Target, a DUF6705 domain-containing protein from Chryseobacterium: MKNILLLPIILMSFSCKAQQIYPLNTDFRAIPNNAYSKDINNELLPFIGTWKANFDNKEITIKVDKVDYHYIKLGTHMYYQDVLFIRYSIKNAQGTIIKSTMNLPITEAKIKSDVTFPNQNLVSFTYQGGDCQYGWGDVDLKFMDTTHIKWNYQPESVILTNKNCPNGADATIYLPKTPDLIFTKQ

Starting design, a 65-residue minibinder: SEDEAFLERALDMPPDEGVFRELARLAGADPEASVARLRRTPRNRRFLALKKLVVKVQKHIRARR

Backbone model:
């Protein structure tokens, strides 16, 4: 007599599924919903800290902080990612601070990392721009050695009008456009 | 909205010049300058250029409300 109860293997599907883990250098379109783009190889670590550079008779200080498991949403696509945020402060030749984001919470910083290029020791960031989002574009940091990183900022071309950047908005680009600008760790 | 629907489709499209031109227009950027930048972008970085434009379009759409 065969009374083999086929307990449905469906009950095994109640097992907890492990969150999928992807390296930071993964194309975002290949990362499933709810997955984690993790800094498996500590590719972000060399950039963390406080760094200074001189440009155009000014001094810029950047503070680079890591945030693990940061929520990313692109349309209906969502996932988590280890990221860097950059806050900055700029002094003129007289020592006066002319622009600072150092008082922002770390996750409100306007410069956030998107992806790593580990074979180039490089992290690519997006700068969200200023008041009318003017100056938004790419910031790349390349590791040179333990005390030096190289900065490249490429703002997008934007046509300013009174509609998209009204009078009274600060349309100044403060970030250095100097190519291959060397920052020194403090 | 129509702009949000396009945004969603663009995430699944190949990153060609037409998609970039329209995303740049929605982001308030110069479409032809964006396409010229794409032409100079190495193939292995083009997904990053797409991600950055999508983020910008999202912020721009939200700012219109």
């Amino acid at each position: 007599m065969k009374n083999i109860l086929l307990l449905p293997i469906i009950l095994m599907s109640f097992s907890c599924k492990a969150q999928q883990i992807y390296p930071l250098n993964t194309d975002f379109r290949a990362i499933p919903n709810n997955a984690y783009s993790k800094d498996i190889n500590n590719e972000l670590l060399p950039f963390i800290g406080t760094w200074k550079a001189n440009f155009d008779n000014k001094e810029i200080t950047i503070k680079v902080d890591k945030v693990d498991y940061h929520y990313i949403k692109l349309g209906t696509h969502m996932y988590y990612q280890d990221v860097l945020f950059i806050r900055y402060s700029i002094k003129n030749a007289q020592g006066t601070i002319i622009k600072s984001t150092m008082n922002l919470p770390i996750t409100e910083a306007k410069i956030k990392s998107d992806v790593t290029f580990p074979n180039q020791n490089l992290v690519s960031f997006t700068y969200q721009g200023g008041d009318c989002q003017y100056g938004w574009g790419d910031v790349d940091l390349k590791f040179m050695d333990t005390t030096h990183i190289k900065w490249n900022y490429q703002p997008e071309s934007v046509i300013l009008t009174n509609k998209n950047c009204p009078n009274g908005a600060d349309a100044t680009i403060y970030l250095p456009k100097t190519p291959d600008l060397i920052f020194t760790k403090q | 909205s129509e702009d949000e629907a396009f945004l969603e489709r663009a995430l699944d499209m190949p990153p060609d010049e037409g998609v970039f031109r329209e995303l740049a227009r929605l982001a308030g950027a110069d479409p032809e300058a964006s396409v010229a930048r794409l032409r100079r972008t190495p193939r292995n970085r083009r997904f990053l250029a797409l991600k950055k434009l999508v983020v910008k379009v999202q912020k721009h759409i939200r700012a219109r409300r």

The site spans several of the target's strands and loops. It offers nonpolar surfaces at F28, L74, F117 and W136, acids at D114, D138, D140 and E156, and a loop carrying G75 and T76. The binder meets it mainly with helix 4, helped by helices 1 and 3. Every structure and binding effect described here is predicted by computation, not measured.

## Position 53

In helix 4, the binder's L53 rests against the target's W136. Does the isomeric substitution L53→I matter?

It does: the variant is a poorer predicted binder. I53 still touches W136, so the contacts offer little explanation. Isoleucine branches closer to the backbone and may suit the helix less well.

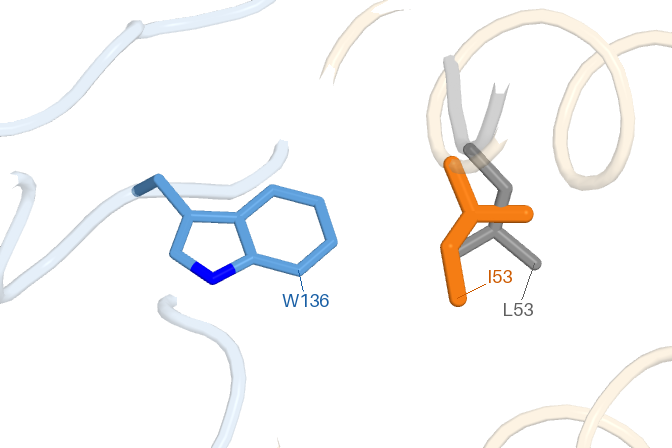
L53→I beside W136, with the old side chain gray, the new one orange and target residues blue. Here and below, any dashes link polar atoms that lie close in one sampled model; only those that persist from model to model count as bonds in the text.

## Position 51

The binder's K51, also in helix 4, lies along the target's F28 and L74, hydrogen-bonds to Y79 and forms a salt bridge with D114, close to the like-charged K112. What does K51→W do?

It gives a poorer predicted binder. Tryptophan keeps the nonpolar contacts but loses both polar bonds. Lysine probably fits because it supplies a greasy stem and a charged tip together.

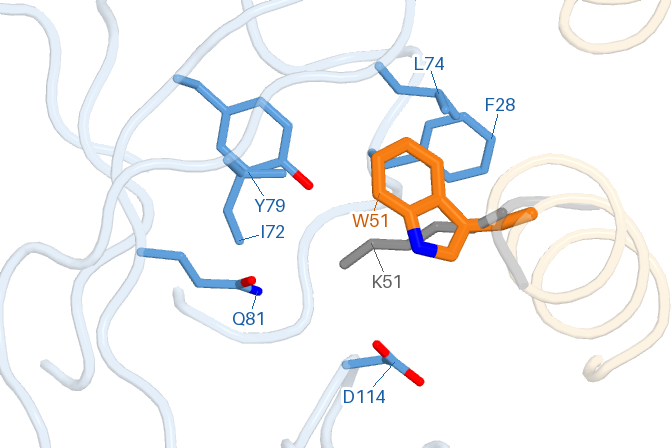
K51→W with the target's F28, L74, Y79 and D114.

## Position 8

In helix 1, the binder's E8 touches the target's T76 and hydrogen-bonds to its side chain and backbone. What comes of shortening it with E8→D?

The variant is a far better predicted binder and becomes the template, the design on which further substitutions are made. D8 keeps the same bonds, while the binder's E4 gains a salt bridge with the target's K73 and contacts with G75 and T76. The shorter acid may seat helix 1 more snugly against this loop.

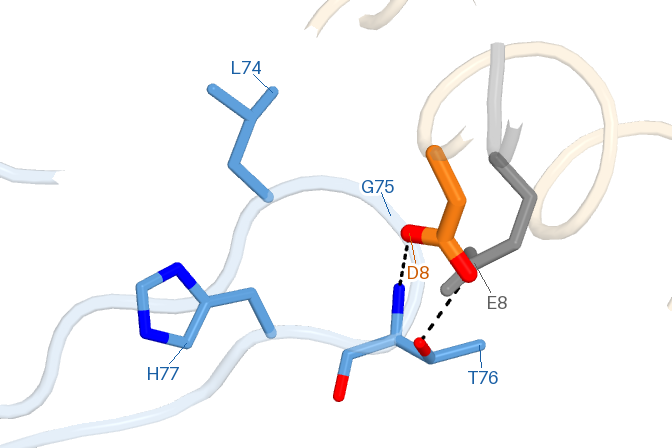
E8→D beside the target's G75, T76 and H77.

## Positions 29 and 46

The binder's loop residue A29 only grazes the target's W136 and E156 to I159, and R46 in helix 4 has no lasting partner. How does A29→L/R46→Q fare?

This is a better predicted binder, and both substitutions enter the template. L29 settles against the target's Q133 and W136, the binder's R37 also reaches W136, and its R40 pairs with E156. Q46 stays out of contact. Covering the tryptophan is a plausible reason, though the two effects cannot be separated.

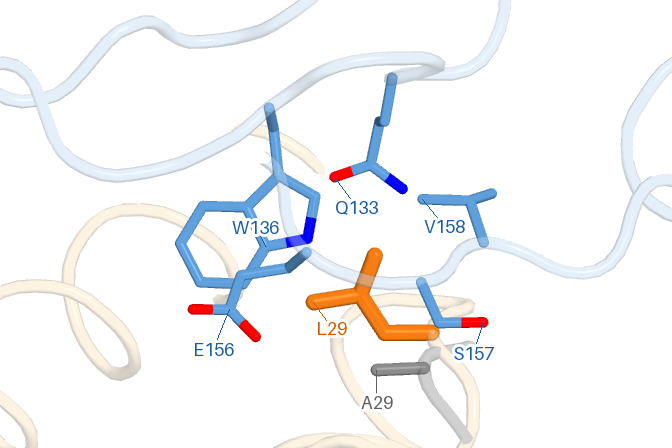
A29→L near the target's Q133 and W136.

## Positions 41 and 52

The binder's T41, in a loop, makes no regular contact. K52 in helix 4 bridges the target's D114 and D138 and hydrogen-bonds to S124 and the F125 backbone. Does this acidic patch welcome T41→R/K52→R?

The pair makes a poorer predicted binder. R41 forms salt bridges with D138 and E156, but R52 gives up D138, and the binder's R40 loses E156. The added arginines may simply compete for acids that already had partners.

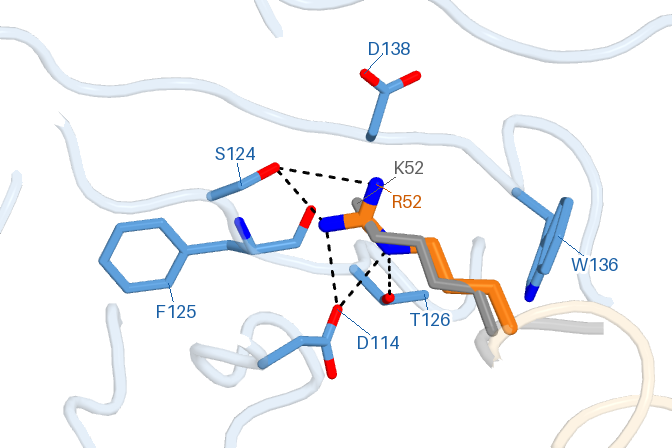
K52→R among the target's D114, S124, T126 and D138.

## Positions 29 and 52

The template's L29 leans on the target's Q133 and W136, while K52 spans D114 and D138. What happens with L29→A/K52→R?

Again the result is a poorer predicted binder. R52 holds both acids this time and adds a hydrogen bond to T126, but A29 falls out of contact. The lost leucine is a likely cause, although arginine at 52 appears in two poorer variants and may share the blame.

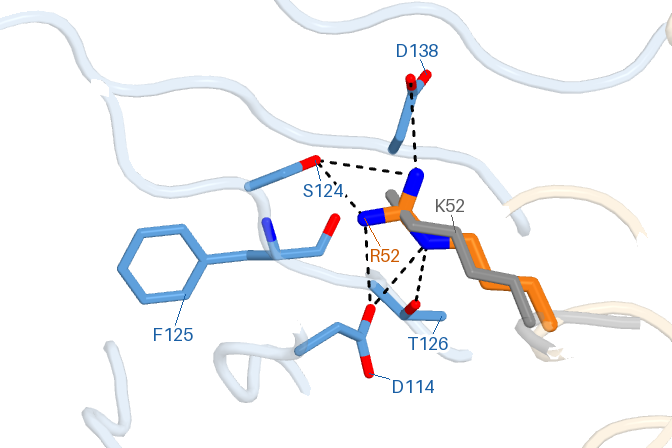
K52→R with the target's D114, F125, T126 and D138.

## Position 58

The binder's Q58, in helix 4, hydrogen-bonds to the target backbone at K73 and G75. Can a ring take its place, as in Q58→Y?

The variant is a much poorer predicted binder. Y58 lies against K73 and makes neither bond. A bulky, rigid ring probably fits badly where a slim amide meets exposed backbone.

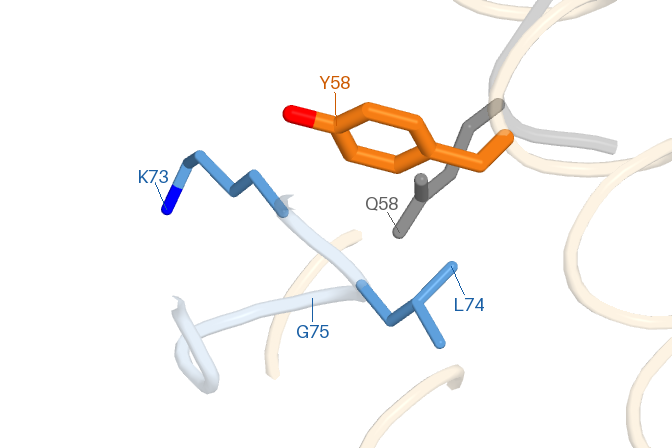
Q58→Y beside the target's K73, L74 and G75.

## Positions 56 and 58

Along with Q58 and its backbone bonds, helix 4 carries K56, which hydrogen-bonds to the target's Q128 and Q133 and lies across W136. What follows from K56→L/Q58→A?

It is about as good a predicted binder as the template, which is kept. L56 nestles against Q128, Q133 and W136, while A58 has no consistent contact. Either leucine compensates or these hydrogen bonds are dispensable, which would point to bulk as the trouble with Y58.

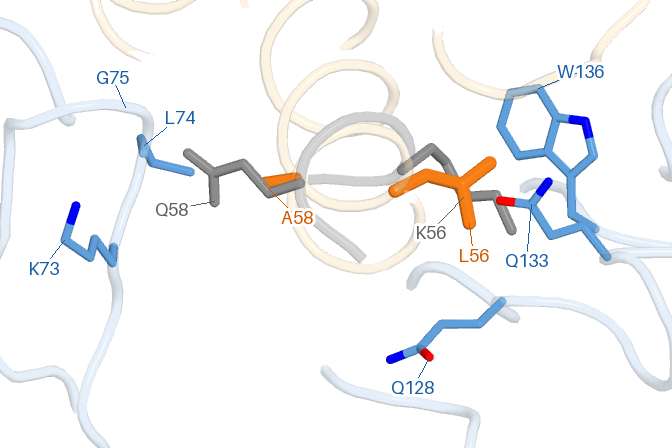
K56→L/Q58→A with the target's K73, G75, Q128, Q133 and W136.

## Positions 33 and 37

In helix 3, the binder's A33 skims the target's E156 and S157, and R37 lies against W136 while forming salt bridges with D138 and E156. How does A33→L/R37→Q compare?

A far poorer predicted binder results. L33 reaches S157 and I159, but Q37 retains only E156, through contact and a hydrogen bond. Removing a positive charge between two acids probably costs much, though the larger residue at 33 could also contribute.

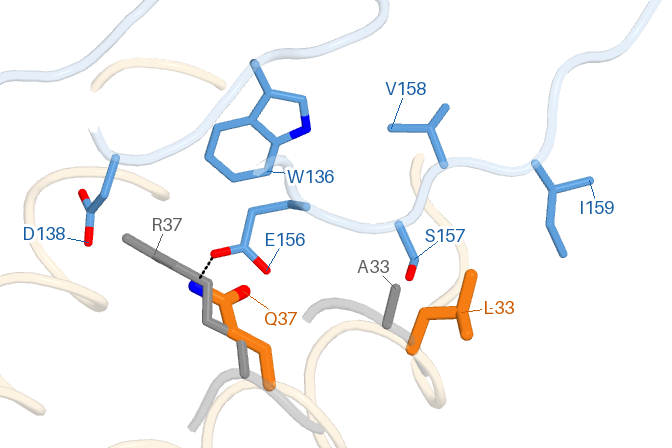
A33→L/R37→Q near the target's W136, D138, E156, S157 and I159.

## Positions 8 and 40

The binder's D8 hydrogen-bonds to the target's T76, and R40 in helix 3 pairs with E156. What is the effect of D8→E/R40→S?

The variant ranks as a poorer predicted binder. S40 has no partner, and although E8 still bonds to T76, the binder's E4 loses its salt bridge with K73. That mirrors E8→D and supports the shorter acid, but the loss of R40 may matter too.

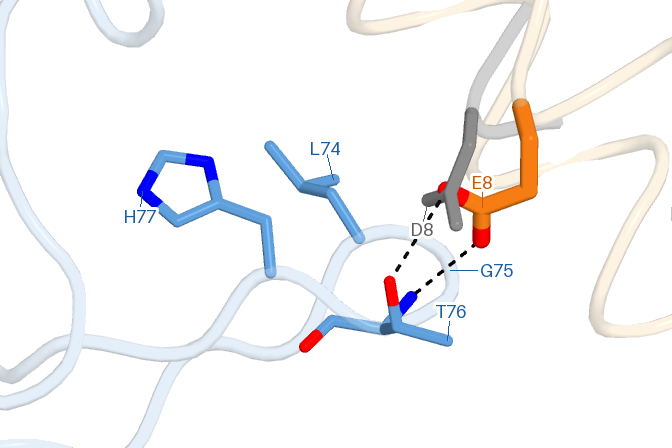
D8→E at the target's G75 and T76.

## Positions 44 and 55

In helix 4, the binder's N44 has no stable contact, and V55 just brushes the target's L74 and Q128. Where does N44→Y/V55→E lead?

It leads to a better predicted binder, and the template takes both substitutions. Y44 meets the target's F117 and hydrogen-bonds to Q120. E55 lies along L74 and pairs with K112, despite the nearby acid D114. Each seems to bring matching chemistry to an underused position, and either could drive the gain.

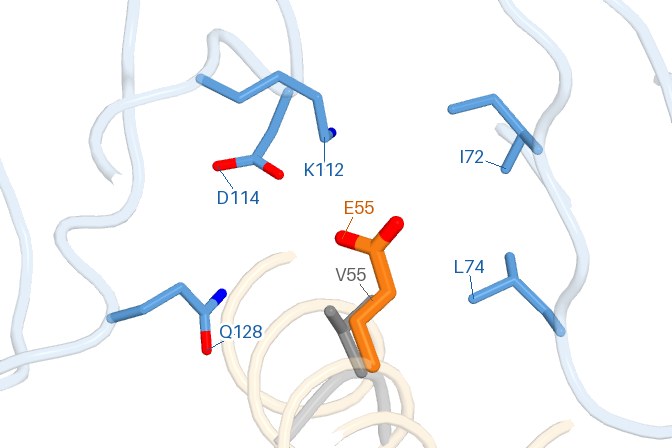
V55→E with the target's L74, K112 and D114.

## Positions 4 and 8

In helix 1, E4 pairs with the target's K73 and touches G75 and T76, while D8 bonds to T76. What if both charges are reversed by E4→R/D8→R?

The variant is a much poorer predicted binder. R4 loses its contacts and R8 scarcely reaches T76. Arginine is likely repelled by K73 and cannot accept hydrogen bonds as the acids do.

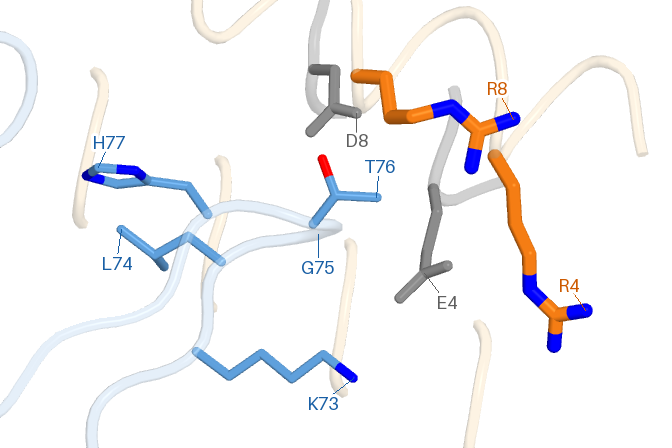
E4→R/D8→R beside the target's K73, G75 and T76.

## Positions 29 and 56

The binder's L29 and K56 both touch the target's Q133 and W136, and K56 hydrogen-bonds to Q133 and the Q128 backbone. Does L29→Y/K56→Q make a difference?

Hardly: it is a comparable predicted binder, and the template stands. Y29 contacts W136 and V158 and hydrogen-bonds to Q133, while Q56 keeps W136 and the Q128 backbone bond. Both positions seem to accept varied side chains that cover the tryptophan.

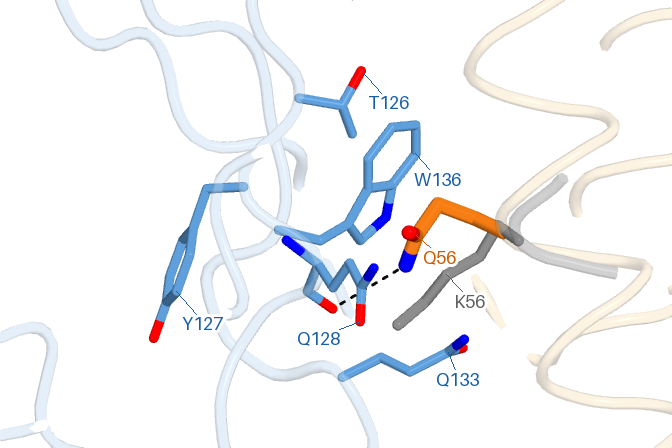
K56→Q near the target's Q128, Q133 and W136.

## Positions 30 and 55

The binder's loop residue D30 touches the target's I159, and E55 meets L74 and K112. How does the more hydrophobic D30→I/E55→M do?

It is a far poorer predicted binder, and it docks differently. I30 finds no lasting contact, and M55 ends up at W136 and E156, on another part of the site. The two acids may help orient the binder, but the shift obscures their separate roles.

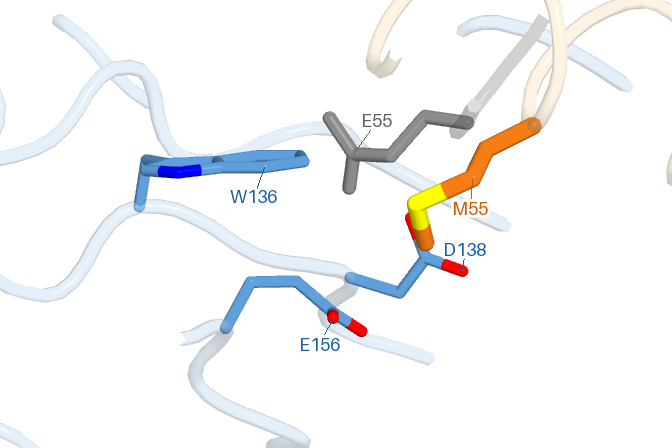
E55→M with the target's W136, D138 and E156, the old binder laid onto the new pose.

## Positions 29 and 33

The binder's L29 covers the target's Q133 and W136, and A33 sits against S157. What do the small polar side chains of L29→S/A33→N bring?

They yield a poorer predicted binder. N33 still touches S157, but S29 makes only glancing contacts, and the binder's E55 loses its salt bridge with K112. As with alanine, position 29 is probably too small to cover W136, though N33 is untested alone.

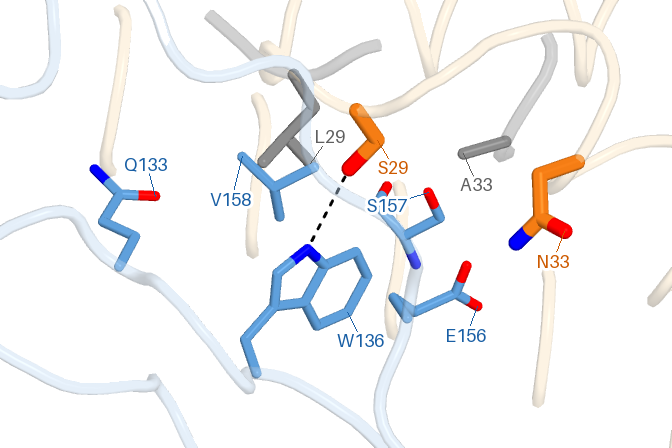
L29→S/A33→N near the target's Q133, W136 and S157.

## What the target wants

The best design carries E8→D/A29→L/N44→Y/R46→Q/V55→E and is a far better predicted binder than the start, with a confidently modelled interface.

Its sequence: SEDEAFLDRALDMPPDEGVFRELARLAGLDPEASVARLRRTPRYRQFLALKKLVEKVQKHIRARR

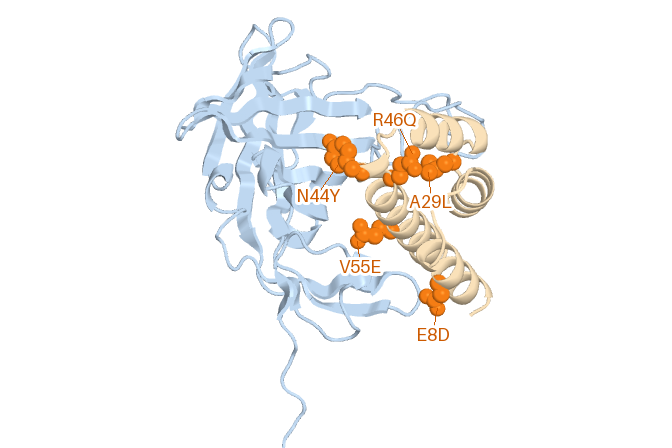
The final complex, with the target pale blue, the binder pale orange and side chains that differ from the start as orange spheres.

The predictions favor acids on helix 1 facing the target's K73 to T76, with aspartate at binder position 8, the clearest single gain, and glutamate at 4. The target's D114, D138, D140 and E156 are met by the binder's R37, R45, K51 and K52. Around the target's W136, the models favor a large residue at binder position 29 and leucine at 53, while 56 tolerates lysine, leucine or glutamine in the pairs tried. Tyrosine at 44, facing the target's F117 and Q120, and glutamate at 55, facing K112, are favored together.

The predictions argue against tryptophan at 51, tyrosine at 58 and isoleucine at 53. With less certainty about individual causes, since these came in pairs, they also disfavor arginines at 4, 8, 41 and 52, a small residue at 29, loss of the charge at 37, and hydrophobic replacements for the acids at 30 and 55.